A nanobody against a YjgF-like protein from Geoglossaceae

This site on a YjgF-like protein from Geoglossaceae mixes exposed hydrophobic side chains with acidic and basic ones, mostly on helices and partly on loops. A binder has to cover the greasy surface while leaving each nearby charge either a partner or access to water.

Target sequence: MSALAHVTPPGSAPPYKDLFSNATIVPSGAKLAFISSQWACDSEGNLIEGGKGDYKAQAKKTWENIMIILKGLGCGMKDVAFKKNCFVEFSDDIAKVCIEGALEAIGPEEAEYFFKSANSYGGYAHFHKPDVLFMVDIVVALPN

Starting nanobody: EVQLVESGGGLVQAGGSLRLSCVASGIGYNLNSMAWYRQPPGNERDWVATIINDDLFYADSVKGRFTVSRDNAKNTLYLQMNSLEPEDTATYYCWDMKRNIWGQGTLVTVSS

Predicted complex (target, then binder):
């Protein structure tokens, strides 16, 4: 069960398509972990084979990489307070295929919380590697 | 209390079609955040499809063959499964994501 409170205060603009909450409240005394941008990086520091031009494949690998880090920190999706989804060329269709990639990468226990945290979706001109299409920045409230 | 009841499973030959239903009892009128998962024999549950409001999300393994729809007047979520393959053999579950409520499952067996 998550210690985070995900809220959409009365009178605030409704979250777009119920894909997130307008705010996530972290309990007093929780440690915060700021996770460096994750992307579809293989074990050698390169973009995965088959990832060029493929948002969904990159999103799936990105979320696999994130789940490894969350497990290593002793936490899970229930502990994610904020996600910043970064795209080269944002559109609703690109966001949808990236969500599909994420849902293929995570289990149902993680999927329960995936759409609850505060989120940002935004476009970038490019990242520091030209074939990278998708990155995620994450803030986590570590469990006690 | 809310219950979800799946039906429509059964034995079908490869290449065939089935339509699964998930009826929500005790709920008002809104199936806004729902998903289908499946559990192949001896395996973990795999994601199949998700509907959030009017947005549809599909696993690669089913995209183009399976379609989610819902009828809010009947409190029913549907999964239309076409071009079935033996690898689609599984128990299929509907899931209310916001309430974290699962149905009991309905078995689909696809023979070669």
């Amino acid at each position: 069960m998550s210690a985070l409170a995900h809220v959409t205060p009365p009178g605030s603009a409704p979250p777009y398509k119920d894909l997130f909450s307008n705010a996530t409240i972290v309990p007093s005394g929780a440690k915060l972990a700021f996770i460096s941008s994750q992307w579809a990086c293989d074990s050698e520091g390169n973009l995965i084979e088959g990832g060029k031009g493929d948002y969904k494949a990159q999103a799936k690998k990105t979320w696999e990489n994130i789940m490894i880090i969350l497990k290593g920190l002793g936490c899970g999706m229930k502990d994610v307070a904020f996600k910043k989804n970064c795209f080269v060329e944002f559109s609703d269709d690109i966001a949808k295929v990236c969500i599909e990639g994420a849902l293929e990468a995570i289990g149902p226990e993680e999927a329960e919380y995936f759409f609850k945290s505060a989120n940002s979706y935004g476009g970038y001109a490019h990242f520091h590697k030209p074939d990278v299409l998708f990155m995620v920045d994450i803030v986590v409230a570590l469990p006690n | 209390e809310v219950q979800l009841v799946e039906s429509g499973g059964g034995l079908v030959q490869a290449g065939g079609s089935l339509r699964l239903s998930c009826v929500a009892s005790g709920i008002g009128y809104n199936l806004n955040s729902m998903a289908w998962y499946r559990q192949p024999p001896g395996n973990e549950r795999d994601w199949v499809a998700t509907i959030i409001n009017d947005d549809l999300f599909y696993a690669d393994s089913v995209k183009g063959r399976f379609t989610v729809s819902r009828d809010n007047a009947k409190n029913t979520l549907y999964l239309q499964m076409n071009s079935l393959e033996p690898e689609d053999t599984a128990t299929y579950y509907c899931w209310d994501m916001k309430r974290n409520i699962w149905g009991q499952g309905t078995l689909v067996t696809v023979s070669s």

Nothing here is measured, and the structures and binding effects are all computed predictions. Numbering runs sequentially along each chain and follows no antibody scheme. Every swap is in the nanobody, and each step is compared with the working design, the best so far.

Step 1. The swap p.Asn53Asp alters a CDR2 residue that hydrogen-bonds to the backbone of target Lys17. It is predicted to be harmless but is not kept. Asp53 only rests against Lys17, and a new hydrogen bond from binder Ser33 to target Asp18 may offset the lost one.

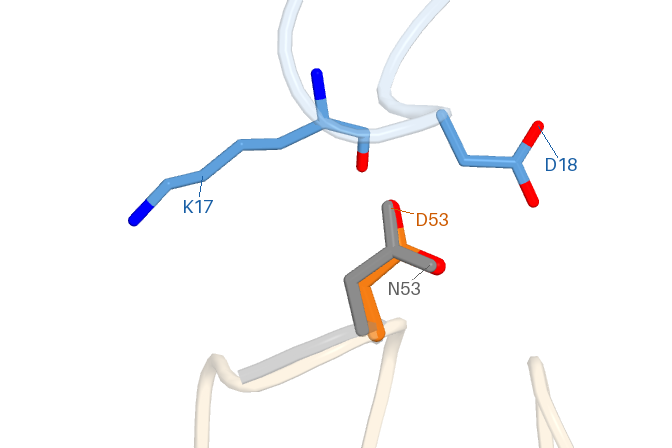
The p.Asn53Asp swap beside target Lys17 and Asp18, with the old side chain gray, the new one orange and target residues blue. In every panel, a dashed line is a polar contact in that particular model; the text follows the consensus of the predictions, so the two can differ.

Step 2. In CDR3, p.Lys98Ile replaces a lysine salt-bridged to target Asp18. The calculation strongly disfavors it. No reliable pose emerges, but the likely cost is leaving that carboxylate without its countercharge.

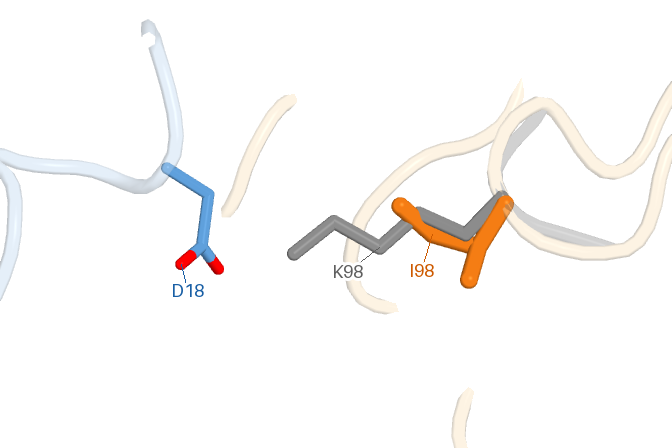
The p.Lys98Ile swap beside target Asp18.

Step 3. With p.Thr50Ser/p.Asp55Glu, two CDR2 residues change: Thr50 grazes target Leu103, and Asp55 pairs with target Lys17. The modelled interaction is about as strong, so the working design stands. Serine still grazes Leu103 and glutamate keeps the salt bridge, which probably explains the tolerance.

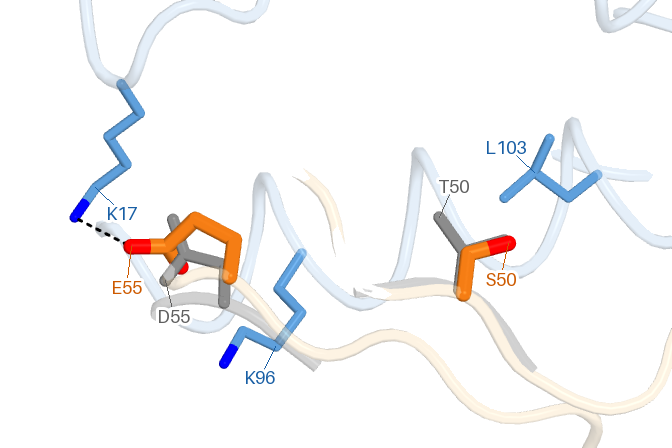
The p.Thr50Ser/p.Asp55Glu swaps with target Lys17, Lys96 and Leu103.

Step 4. Next in CDR2 comes p.Phe57Ile/p.Tyr58Phe. Phe57 lies against target Lys96, Ile99 and Glu100, while the Tyr58 backbone hydrogen-bonds to target Lys56 and Glu100. The pair is predicted to be very harmful, and the variant cannot be placed with confidence. Losing the ring at 57 is a plausible cause, though neither swap is isolated.

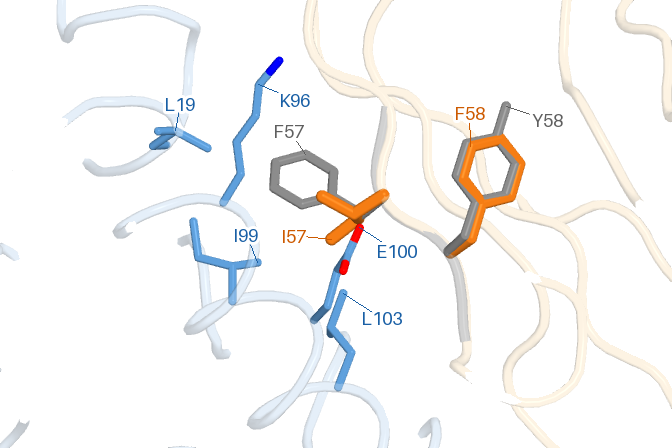
The p.Phe57Ile/p.Tyr58Phe variant laid onto the working design's pose, with target Leu19, Lys96, Ile99, Glu100 and Leu103.

Step 5. On its own, p.Tyr58His changes the residue whose backbone meets target Lys56 and Glu100. The calculation is essentially indifferent, and tyrosine stays. Histidine makes the same bonds, as expected for main-chain contacts.

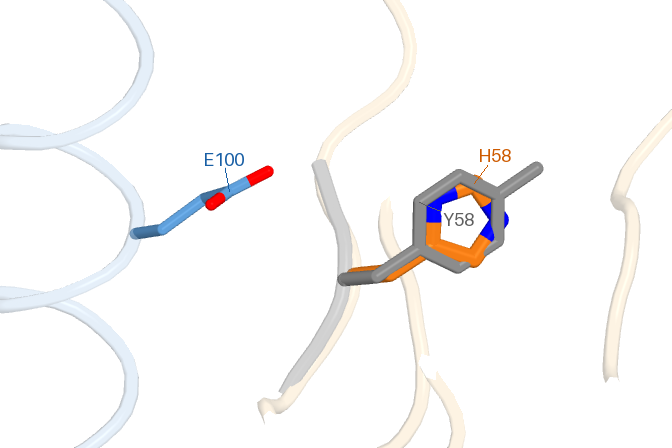
The p.Tyr58His swap beside target Glu100.

Step 6. In p.Ala59Ser/p.Lys98Glu, the CDR2 alanine touching target Glu104 changes along with the partner of target Asp18. The modelled interaction gets weaker, with no trustworthy pose. Repulsion between binder Glu98 and Asp18 would fit, but it does not explain why the penalty is milder than in step 2, and the serine's share is unknown.

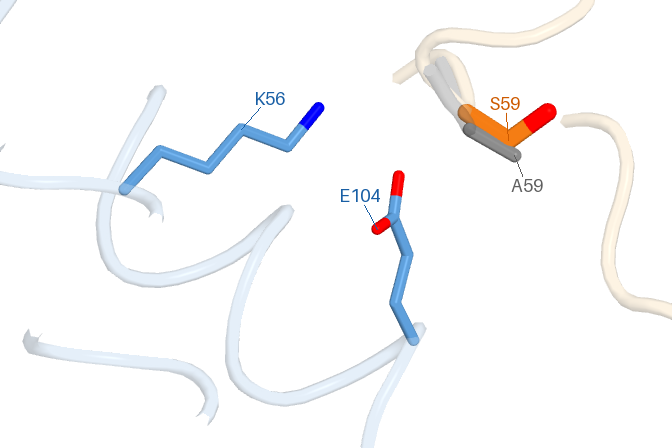
The p.Ala59Ser swap with target Lys56 and Glu104.

Step 7. The pair p.Phe57Trp/p.Tyr58Leu enlarges the ring facing target Lys96, Ile99 and Glu100 and makes its backbone-bonded neighbor aliphatic. It is heavily disfavored by the calculation. Without a dependable pose, I can only suggest that the indole is too bulky here, and the leucine may contribute.

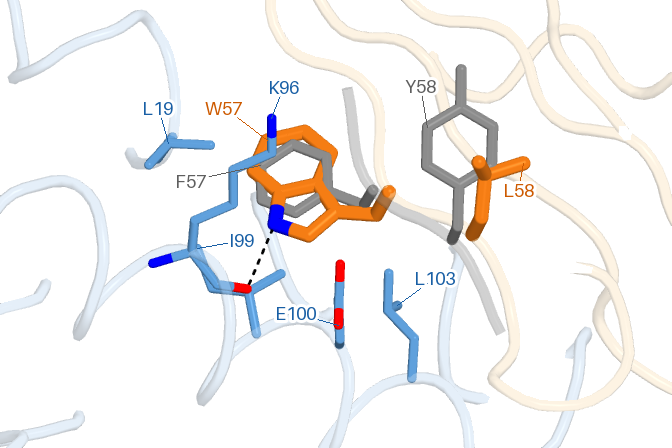
The p.Phe57Trp/p.Tyr58Leu swaps with target Leu19, Lys96, Ile99, Glu100 and Leu103.

Step 8. In CDR3, p.Asn100Lys replaces an amide hydrogen-bonded to target Glu112. The modelled interaction gets stronger, and this becomes the working design. Lys100 forms a salt bridge with Glu112, probably a better match for this acidic stretch of helix. Binder Phe57 also gains contact with target Leu19 and Leu103, and binder Thr50 settles against Leu103.

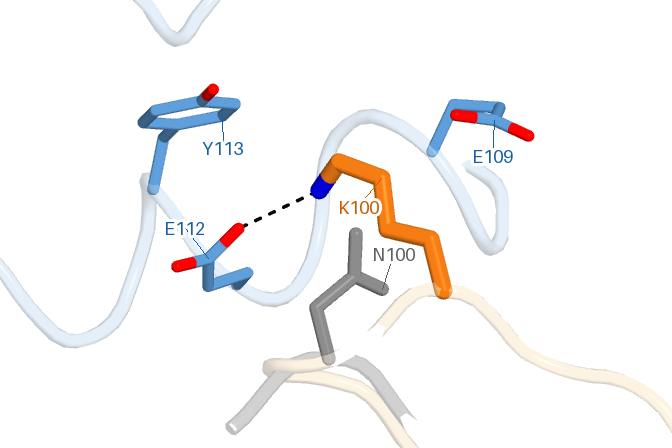
The p.Asn100Lys swap with target Glu109, Glu112 and Tyr113.

Step 9. In CDR2, p.Thr50Asn/p.Ile52Leu changes the threonine on target Leu103 and the isoleucine on target Leu19 and Phe115. The predicted harm is large. Asn50 still meets Leu103, but Leu52 reaches only Phe115. Either the altered branching at 52 or a polar amide against a hydrophobic surface could be responsible.

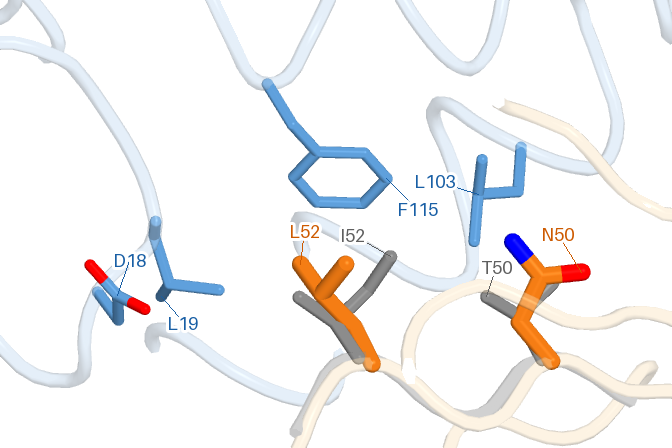
The p.Thr50Asn/p.Ile52Leu swaps with target Asp18, Leu19, Leu103 and Phe115.

Step 10. The single swap p.Phe57Leu removes a ring that now spans target Leu19, Lys96, Ile99, Glu100, Leu103 and Phe115. The calculation disfavors it. Leucine retains only Lys96 and Glu100, so the ring seems necessary to reach the hydrophobic residues.

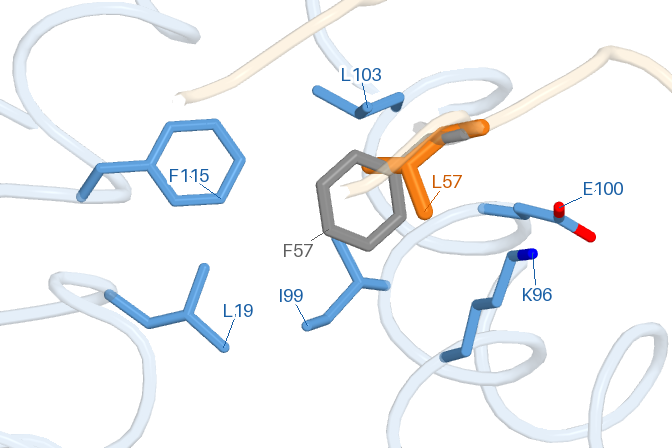
The p.Phe57Leu swap with target Leu19, Lys96, Ile99, Glu100, Leu103 and Phe115.

Step 11. With p.Phe57Leu/p.Tyr58Gln, the same ring goes, together with the tyrosine whose backbone bonds to target Lys56 and Glu100. The modelled interaction gets much weaker, and the pose is uncertain. The drop exceeds that for leucine alone, suggesting that side chain 58 can matter, at least once Phe57 is gone.

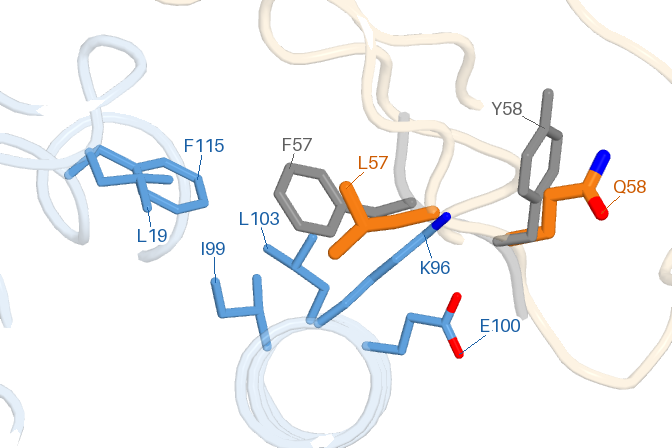
The p.Phe57Leu/p.Tyr58Gln swaps with target Leu19, Lys96, Ile99, Glu100, Leu103 and Phe115.

Step 12. In CDR3, p.Met97Ile replaces a methionine lying across target Ala111, Glu112 and Phe115. This is predicted to be harmful. Isoleucine keeps Ala111 and Glu112 but misses Phe115, presumably because the branched chain has less reach.

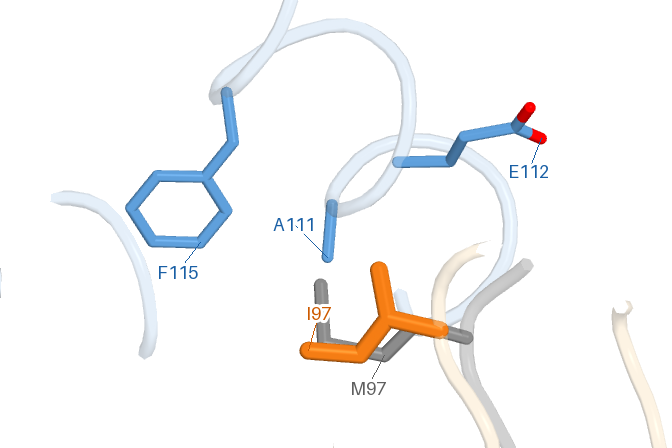
The p.Met97Ile swap with target Ala111, Glu112 and Phe115.

Step 13. The pair p.Ser33Arg/p.Ile52Val changes a CDR1 serine with no lasting target contact and trims the isoleucine on target Leu19 and Phe115. It is favored by the calculation, and both swaps are carried forward. Val52 keeps those contacts, while Arg33 takes over the salt bridge to target Glu112 from binder Lys100, despite sitting near target Lys116. Either swap could account for the gain.

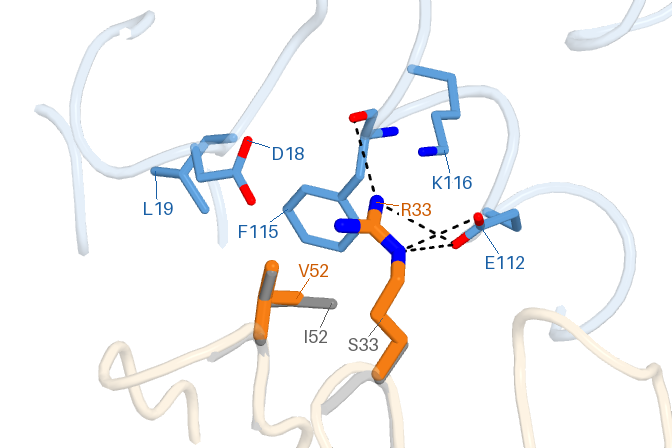
The p.Ser33Arg/p.Ile52Val swaps with target Asp18, Leu19, Glu112, Phe115 and Lys116.

Step 14. With p.Tyr58Arg, a charge enters the position whose main chain bonds to target Lys56 and Glu100. The swap is predicted to be harmless and is not retained. Those bonds persist, and the nearness of target Lys96 apparently costs little.

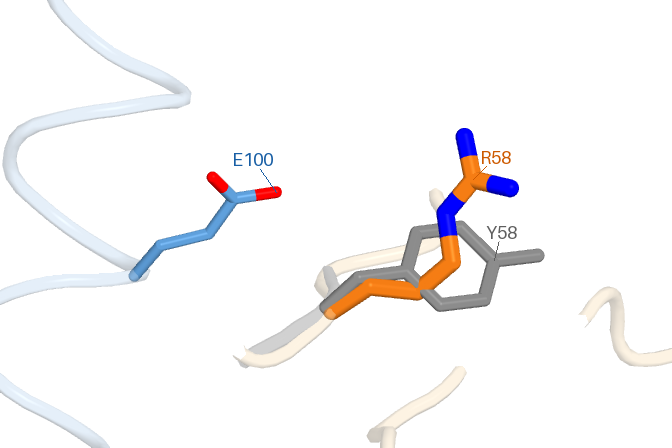
The p.Tyr58Arg swap beside target Glu100.

Step 15. The swap p.Lys100His replaces a lysine that now pairs with target Glu109 and hydrogen-bonds to target Tyr113. The modelled interaction weakens. Histidine bonds to target Glu112 instead, and binder Arg33 loses its salt bridge there. A shorter, largely neutral side chain seems to serve these acids less well.

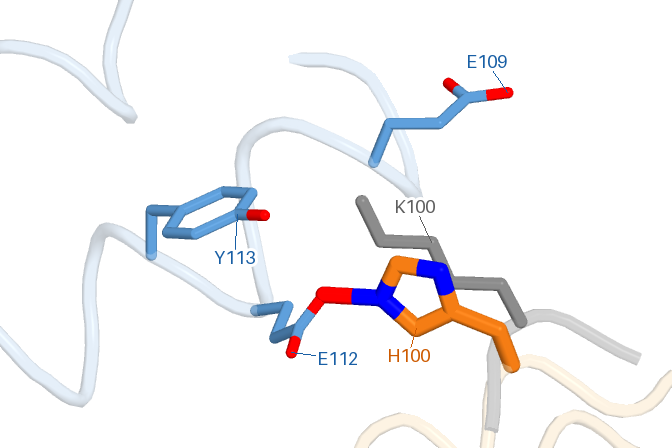
The p.Lys100His swap with target Glu109, Glu112 and Tyr113.

Step 16. In p.Arg33Ser/p.Asp55Glu, the arginine paired with target Glu112 reverts, and the acid paired with target Lys17 lengthens. The calculation shows no clear preference, so the working design stays. Ser33 makes no steady contact, Glu55 keeps its bridge, and binder Lys100 returns to Glu112. The lysine may be covering for the arginine, which cautions against crediting step 13 to Arg33 alone.

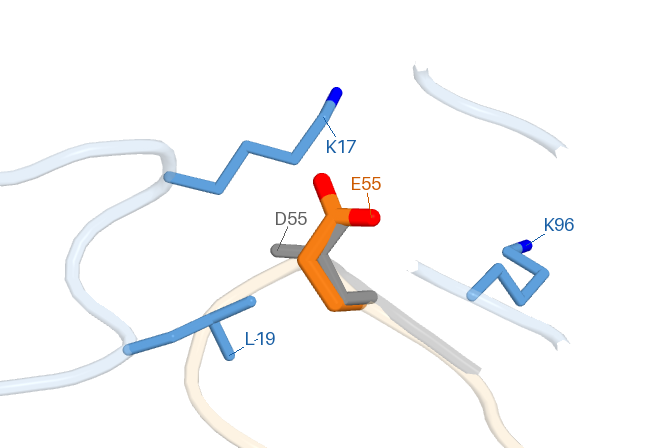
The p.Asp55Glu swap with target Lys17, Leu19 and Lys96.

Step 17. The swap p.Asp55Asn neutralizes the CDR2 acid salt-bridged to target Lys17. It is predicted to be helpful and joins the working design. Asn55 hydrogen-bonds to the Lys17 backbone and touches target Leu19, while binder Asn53 gains a bond to the backbone of target Asp18. An amide can donate a hydrogen bond where neither carboxylate can, and is probably cheaper to bury beside leucine.

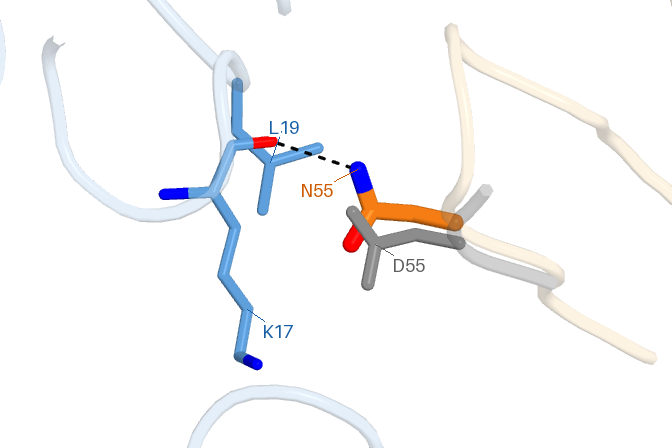
The p.Asp55Asn swap with target Lys17 and Leu19.

Step 18. In CDR3, p.Lys100Pro replaces a lysine that now rests on target Tyr113 and hydrogen-bonds to it. The change is disfavored by the calculation. Proline holds no steady contact, probably because it lacks both reach and a donor, and it may also strain the loop.

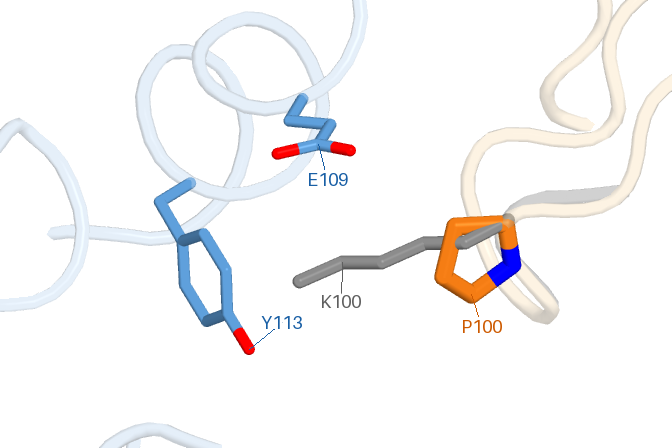
The p.Lys100Pro swap with target Glu109 and Tyr113.

The best design is that of step 17, carrying p.Ser33Arg/p.Ile52Val/p.Asp55Asn/p.Asn100Lys. The calculation strongly favors it over the start and models its interface with confidence.

Final sequence: EVQLVESGGGLVQAGGSLRLSCVASGIGYNLNRMAWYRQPPGNERDWVATIVNDNLFYADSVKGRFTVSRDNAKNTLYLQMNSLEPEDTATYYCWDMKRKIWGQGTLVTVSS

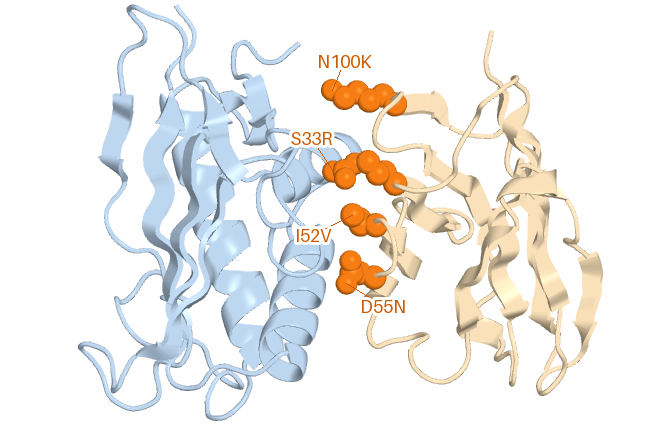
The whole final complex, with the target pale blue, the binder pale orange and side chains that differ from the start as orange spheres.

The predictions favor a closely fitted hydrophobic center over target Leu19, Ile99, Leu103 and Phe115. On the binder, that means phenylalanine at 57, methionine's reach at 97 and probably a beta-branched residue at 52 with a small one at 50. The framework supplies further contacts that no swap tests: Trp47 on the target helix around Leu103, and Tyr37 and Trp102 on target Pro108.

Around that center, they favor binder Lys98, which starts out paired with target Asp18, and a neutral amide at 55 against the backbone of the same target loop. The target helix bearing Glu109, Glu112 and Tyr113 suits lysine at binder position 100, with arginine at 33 compatible but not shown to be essential. Position 58 works mainly through its backbone and accepts histidine or arginine while Phe57 is present. The changes to avoid are resizing Phe57, shortening Met97, combining Asn50 with Leu52, and giving up the lysine at 98 or 100.